Engineer: A tryptophan sits beside a leucine-bearing loop at the site in question, on a polyketide cyclase from Alphaproteobacteria.

The target sequence is: MDRSRYLGEFTEAPERLRGVIAFEGRTGEDVFDIMGDPDRITDWYLLAKTVHHHPPAPDGEARFNVEFTFFGHVFEEVLLWEAPQRYVYRATGPDFPIKDYIAEIAVEMTGERSGQMIWSMYFDTIEGQEFKRILPIVLPAINEASLTKLALILGGELISCVHDFSGLEADV

The starting minibinder, 79 residues long, is: MEIRKKLLLQVEEFLLSEIEQRFGDMSEEDKRELERLKKEFERLRKDKDVTEEEVVELLEKIISFLMKLLEEAEEEEER

Computed backbone of the complex, before any changes:
Amino acid sequence: MDRSRYLGEFTEAPERLRGVIAFEGRTGEDVFDIMGDPDRITDWYLLAKTVHHHPPAPDGEARFNVEFTFFGHVFEEVLLWEAPQRYVYRATGPDFPIKDYIAEIAVEMTGERSGQMIWSMYFDTIEGQEFKRILPIVLPAINEASLTKLALILGGELISCVHDFSGLEADV
Amino acid sequence: MEIRKKLLLQVEEFLLSEIEQRFGDMSEEDKRELERLKKEFERLRKDKDVTEEEVVELLEKIISFLMKLLEEAEEEEER
Repeated sequence: MDRSRYLGEFTEAPERLRGVIAFEGRTGEDVFDIMGDPDRITDWYLLAKTVHHHPPAPDGEARFNVEFTFFGHVFEEVLLWEAPQRYVYRATGPDFPIKDYIAEIAVEMTGERSGQMIWSMYFDTIEGQEFKRILPIVLPAINEASLTKLALILGGELISCVHDFSGLEADV
Repeated sequence: MEIRKKLLLQVEEFLLSEIEQRFGDMSEEDKRELERLKKEFERLRKDKDVTEEEVVELLEKIISFLMKLLEEAEEEEER
């Protein structure tokens, strides 16, 4: 499938992370349910401290934010939800330095109970020179460790975790 | 030790190594701070009863120190 075509509706930024977990013993629905559950984020992402649920929007959309070490409250909004194959989300926050952050969670099955979970991130601009310098050092370490934890939860192995910060710009 | 705490400590070890590798010409004050952080890391790594809160607190200190060093390096380059 040509993922770049539908992602182009949400972002033109380069791919900054592509993490791949190969799993066995789970259906795609099970994996998607784990990945799509905000309350499970604190089980695996090492900087995630607490999920705060908010009253639903007037149109009924569920609202939440995740409280992260260093980044404070980060508000996540689902832009595309195609269960059990993928979802696309954005994230914003008053202390979150990544501008126009778009990410995707995808589940690609290779057998009835085997497949891959793929987490990818897209952004071009960091707010602040200090964050532009520190994120390329800190974020890969945190993401790789977090995905290692997630692989254990999914009954799989982290088989790839590639970051690319070339061309990253600071918003001065 | 729980896997989450072990992974957090691995990140701390990596970051301390990165600081030492990248900032070889530190001020005496910064050298003392790095040594304090390394000693705290070793203490937590050996403590079977360490809490996740203690590990996260050290991570925050290490990241804050790294941010300070990166800012100081930029100011020196602008001179």

Analyst: Every structure and outcome here is computed, and none is confirmed by experiment.

Engineer: What does E60V do, in the binder's third helix?

Analyst: Predicted affinity is about the same, so the starting design remains the baseline, the best so far. Glutamate rests against target T69, while valine meets target F70 instead, apparently an even trade.

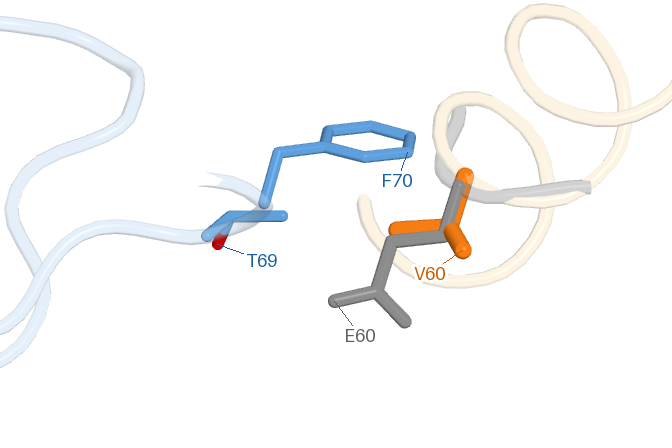
E60V beside target T69 and F70, with the old side chain gray, the new one orange and target residues blue. These views use one predicted model apiece and draw its polar contacts as dashes; the discussion ignores those that don't recur across predictions.

Engineer: And R4M, in the first helix?

Analyst: Predicted affinity falls sharply. Binder R4 hydrogen-bonds to the backbone of target T42, Y45, L46 and A48, and leans on L46. Methionine touches target W44 and L46, but its side chain cannot donate hydrogen bonds, which probably explains the loss.

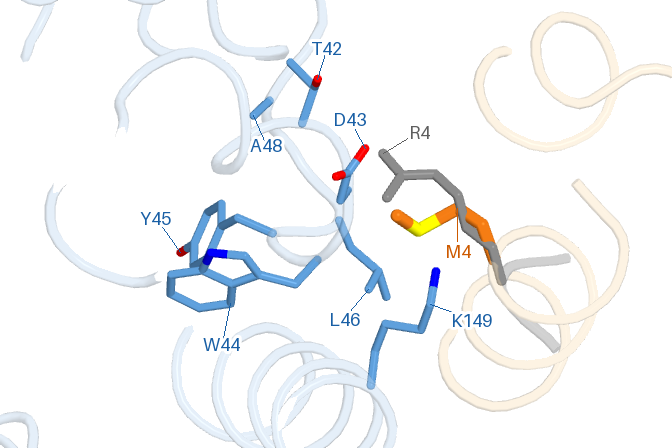
R4M with target T42, W44, Y45, L46 and A48.

Engineer: How does L59A fare, in the third helix?

Analyst: This candidate is predicted to bind far worse. The leucine only grazes target L47 and I142, and alanine makes no consistent contact. Such light contacts hardly explain the drop; leucine may also support the binder's own helix packing.

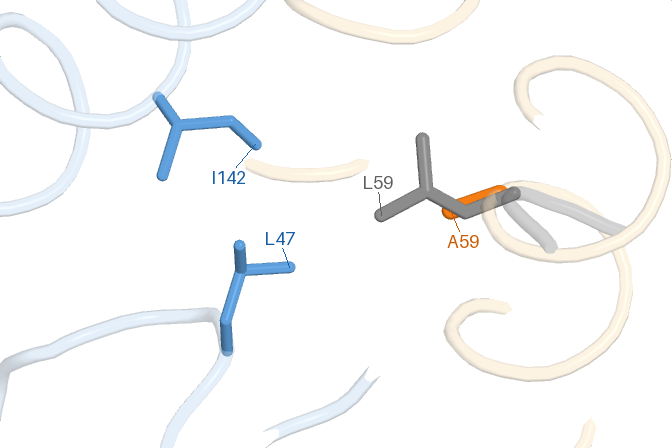
L59A near target L47 and I142.

Engineer: What about E74K, toward the end of that helix?

Analyst: It is expected to reduce affinity greatly. Binder E74 lies against target R133 and forms a salt bridge with it. With lysine, the binder cannot be placed reliably, plausibly because attraction between opposite charges becomes repulsion.

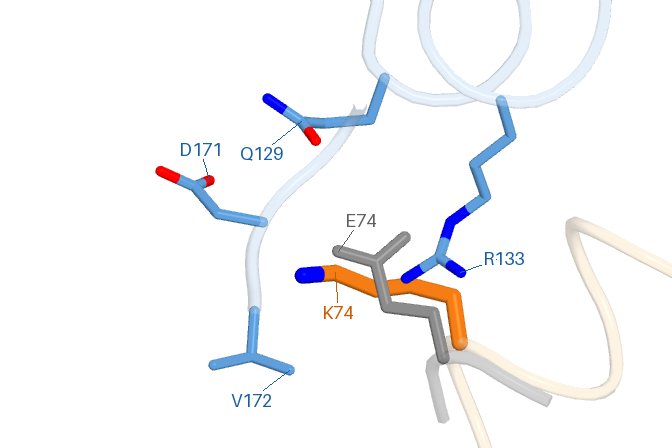
E74K with target Q129, R133, D171 and V172.

Engineer: Back at binder position 60, what comes of E60M?

Analyst: Predicted affinity rises, and this candidate becomes the baseline. Methionine keeps glutamate's contact with target T69 and adds target F70, while binder L7 picks up target L46. Glutamate and valine each reach only part of the T69 and F70 patch, so a long, flexible, nonpolar chain seems suited to spanning it.

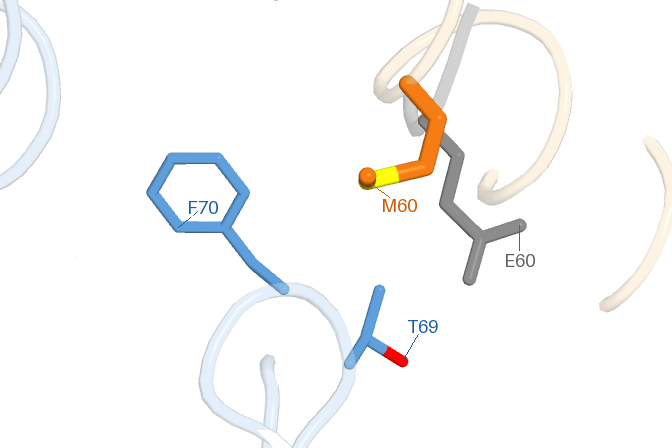
E60M beside target T69 and F70.

Engineer: On top of that, what does L70F do in the binder's third helix?

Analyst: The modelled interaction gets stronger, so the baseline now carries E60M+L70F. Leucine and phenylalanine both lie against target R133, I134 and I137, but the broader ring may cover the isoleucines and the arginine's hydrocarbon stem more fully. Elsewhere, binder E18 gains contact with target I137, and binder L7 loses target L46.

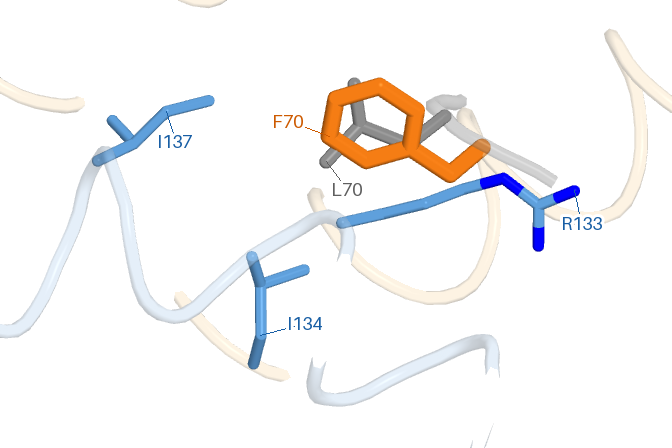
Binder L70F with target R133, I134 and I137.

Engineer: What happens with R4M on this baseline?

Analyst: Predicted affinity is again far lower. Methionine touches target W44, L46 and K149, but the backbone hydrogen bonds disappear, the binder shifts, and its V11 loses target I142. In both backgrounds, nonpolar contact appears a poor substitute for arginine's polar anchoring.

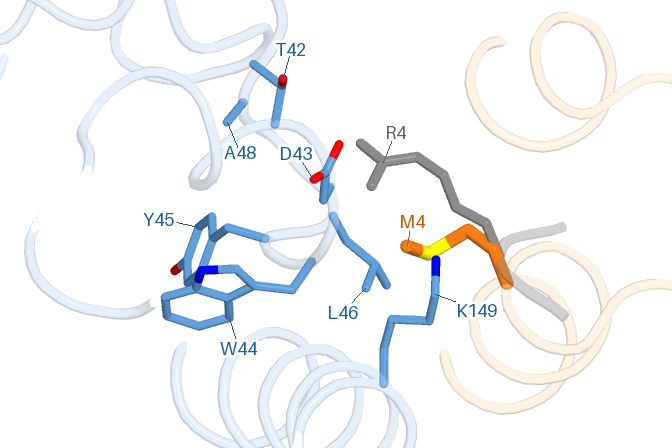
R4M with target T42, W44, Y45, L46, A48 and K149.

Engineer: And L8K, one turn along the first helix?

Analyst: The modelled interaction gets much weaker. Lysine touches target L46 just as leucine does, but binder R4 loses its hydrogen bond to that residue's backbone. A positive charge here may both suit the nonpolar surface poorly and disturb the nearby arginine.

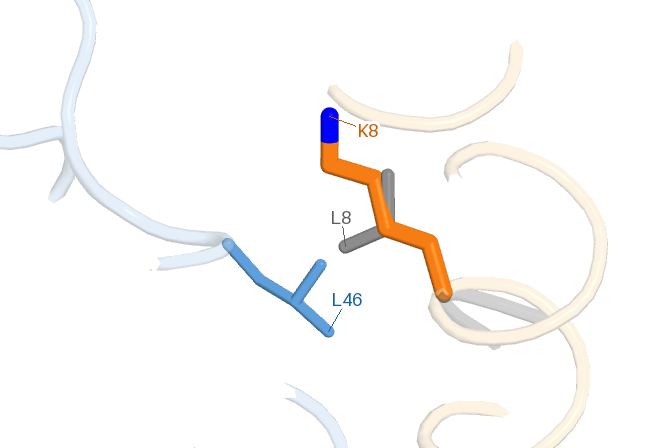
L8K beside target L46.

Engineer: What follows from V11D, in the same helix?

Analyst: Predicted affinity falls steeply. Valine sits against target A141 and I142, whereas the aspartate candidate has no dependable bound arrangement. The likely cost is taking a charged group out of water and pressing it against nonpolar side chains.

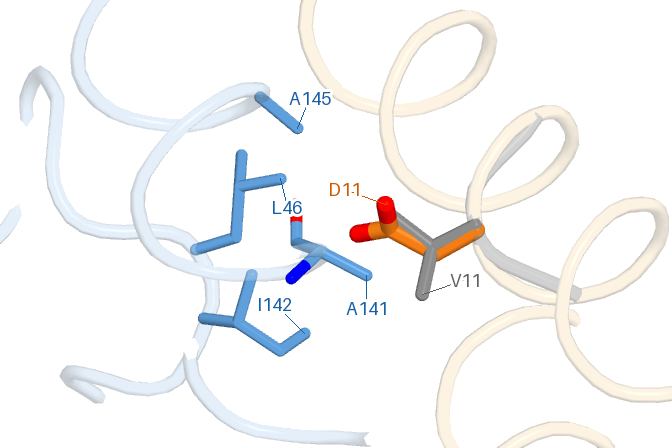
V11D laid onto the earlier design's pose, with target L46, A141, I142 and A145.

Engineer: How about E18Q, farther along?

Analyst: Predicted affinity is essentially unchanged, and the baseline keeps E18. Both side chains touch target I137, suggesting that the charge matters little. Binder M67 loses contact with target F70, and binder E74 its packing against target R133, without evident net cost.

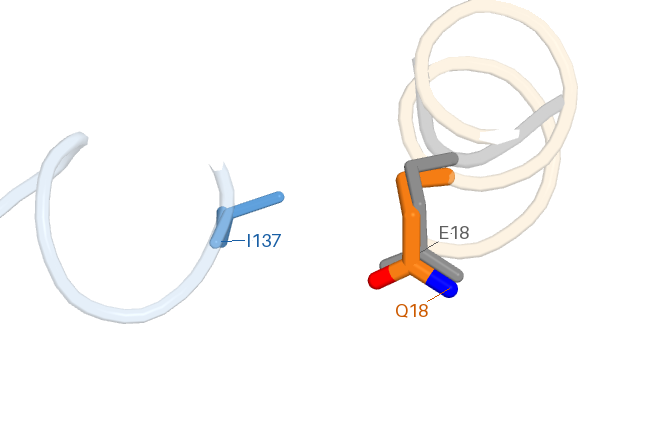
E18Q beside target I137.

Engineer: What does F14Y do, in the middle of that helix?

Analyst: This candidate is predicted to bind about equally well, so F14 stays. Either ring rests on target A141, and the added hydroxyl seems to be accommodated without contributing much.

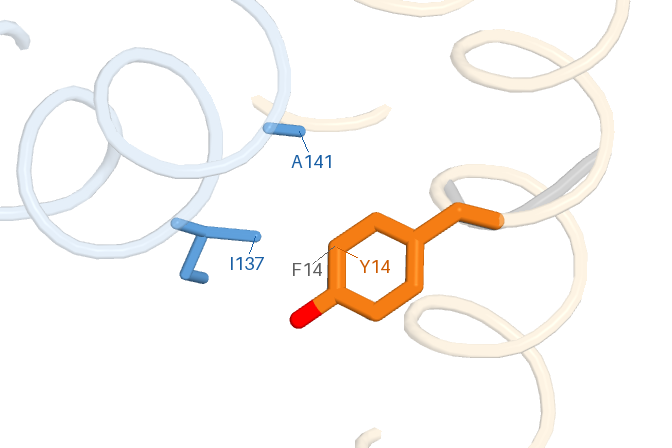
F14Y with target I137 and A141.

Engineer: And I3N, near the binder's amino terminus?

Analyst: That replacement is expected to reduce affinity severely. Isoleucine nestles against target K149 and L152; with asparagine, the binder's placement becomes uncertain. A polar amide is probably a poor partner for leucine and the hydrocarbon portion of lysine.

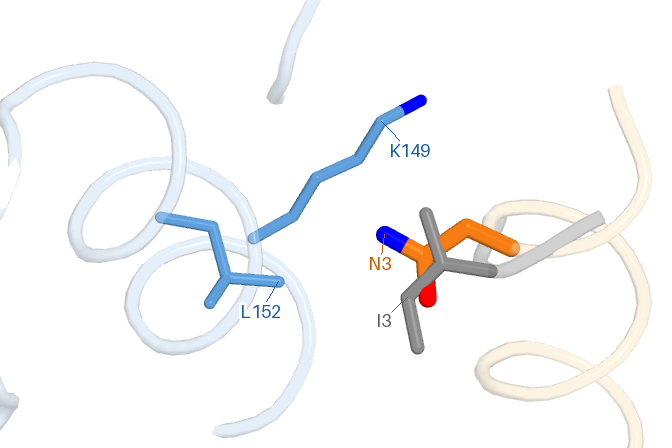
I3N with target K149 and L152.

Engineer: Returning to the third helix, how does M67F fare?

Analyst: Predicted affinity is lower. Methionine touches target F70, E130 and I134, and phenylalanine keeps these while adding target F131. The contacts do not explain the decline, but they show that touching more residues need not mean fitting better.

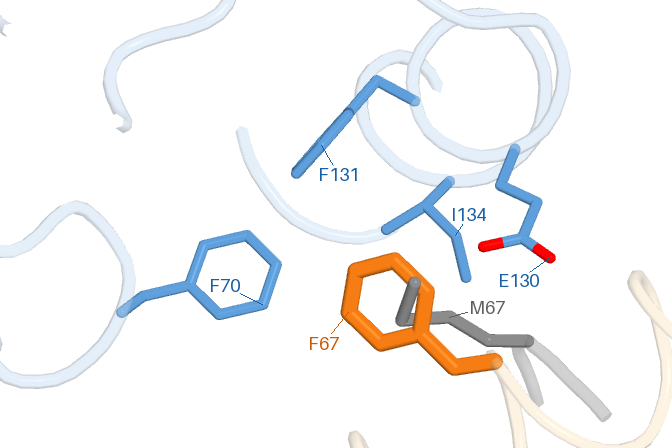
M67F among target F70, E130, F131 and I134.

Engineer: What about F14M, in the first helix?

Analyst: The modelled interaction becomes far weaker. Methionine retains the ring's contact with target A141. Binder L7 gains target L46 and binder L15 gains target I137, while binder M67 loses target F70. Since tyrosine is tolerated, the missing feature may be a flat aromatic face over the small alanine.

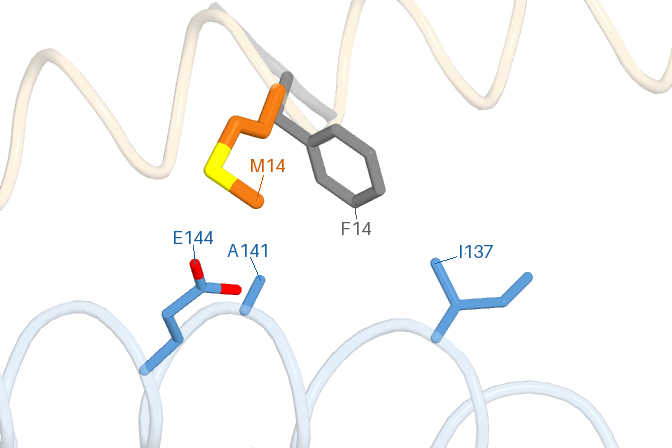
F14M with target I137, A141 and E144.

Engineer: What is the result of M67W?

Analyst: Predicted affinity holds about level, and the baseline retains M67. Tryptophan keeps target E130 and I134 and trades target F70 for F131, while binder E71 comes near the like-charged target E130. As this larger ring is tolerated, bulk alone cannot explain phenylalanine's result here.

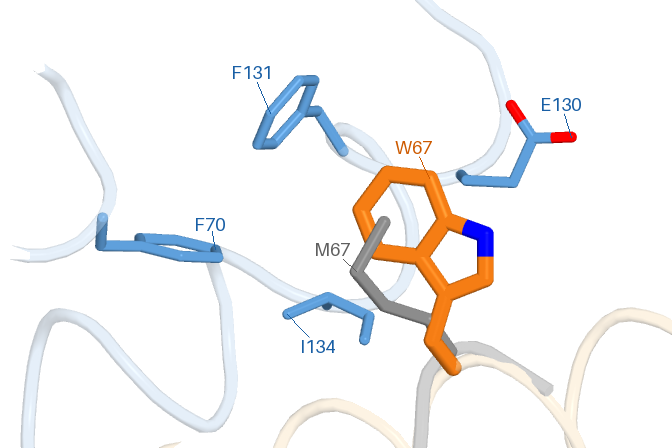
M67W among target F70, E130, F131 and I134.

Engineer: And F14L?

Analyst: It is predicted to bind much worse. Leucine still meets target A141, and binder L7 gains target L46, but L7 loses target T148 and binder I3 loses target K149. Taken with methionine and tyrosine, this suggests that being nonpolar is not enough at binder position 14, where a ring may help seat the helix.

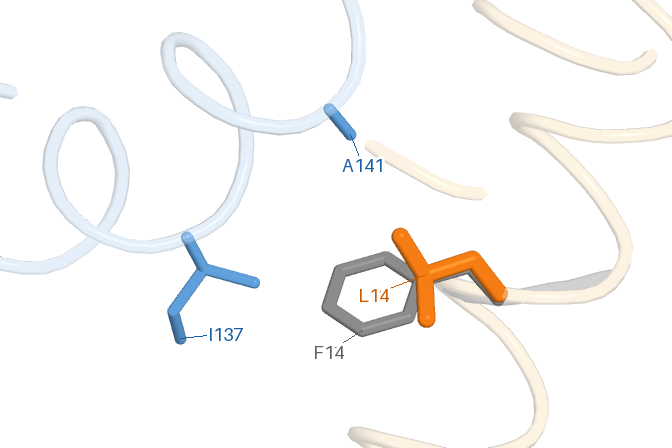
F14L with target I137 and A141.

Engineer: Which design comes out best overall?

Analyst: The one carrying E60M+L70F. Its predicted affinity is far higher than the starting design's, and its interface is modelled with confidence.

Its sequence is: MEIRKKLLLQVEEFLLSEIEQRFGDMSEEDKRELERLKKEFERLRKDKDVTEEEVVELLMKIISFLMKLFEEAEEEEER

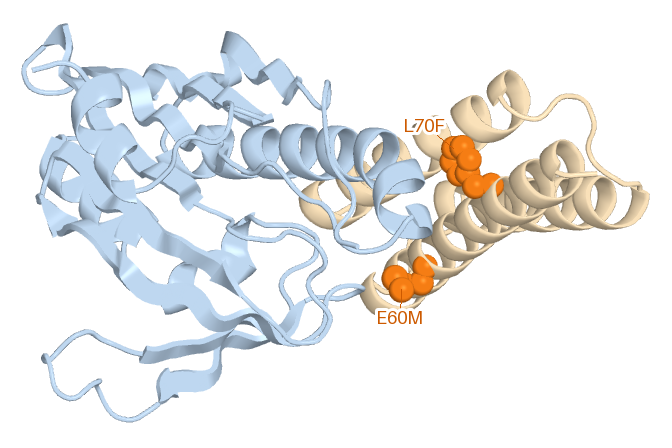
The whole final complex, with the target pale blue, the binder pale orange and the side chains changed by E60M+L70F as orange spheres.

Engineer: What does this target want from a binder?

Analyst: The predictions favor a largely nonpolar face formed by the binder's first and third helices, held by polar anchors. Those anchors are binder R4, hydrogen-bonding to the target backbone between T42 and A48, and binder E74, pairing with target R133.

Along the first helix, they favor nonpolar side chains at I3, L8 and V11, facing target L152, L46 and A141 respectively, and phenylalanine or tyrosine at position 14. Along the third, they favor leucine at 59, methionine at 60 to span target T69 and F70, and phenylalanine at 70 over target R133, I134 and I137. Binder position 18 accepts glutamate or glutamine, and 67 accepts methionine or tryptophan.

The replacements to avoid, as modelled, are those that remove the arginine anchor, reverse the salt bridge's charge, or put polar or charged groups at binder positions 3, 8 and 11. Alanine at 59, a nonaromatic side chain at 14 and phenylalanine at 67 are also expected to reduce affinity.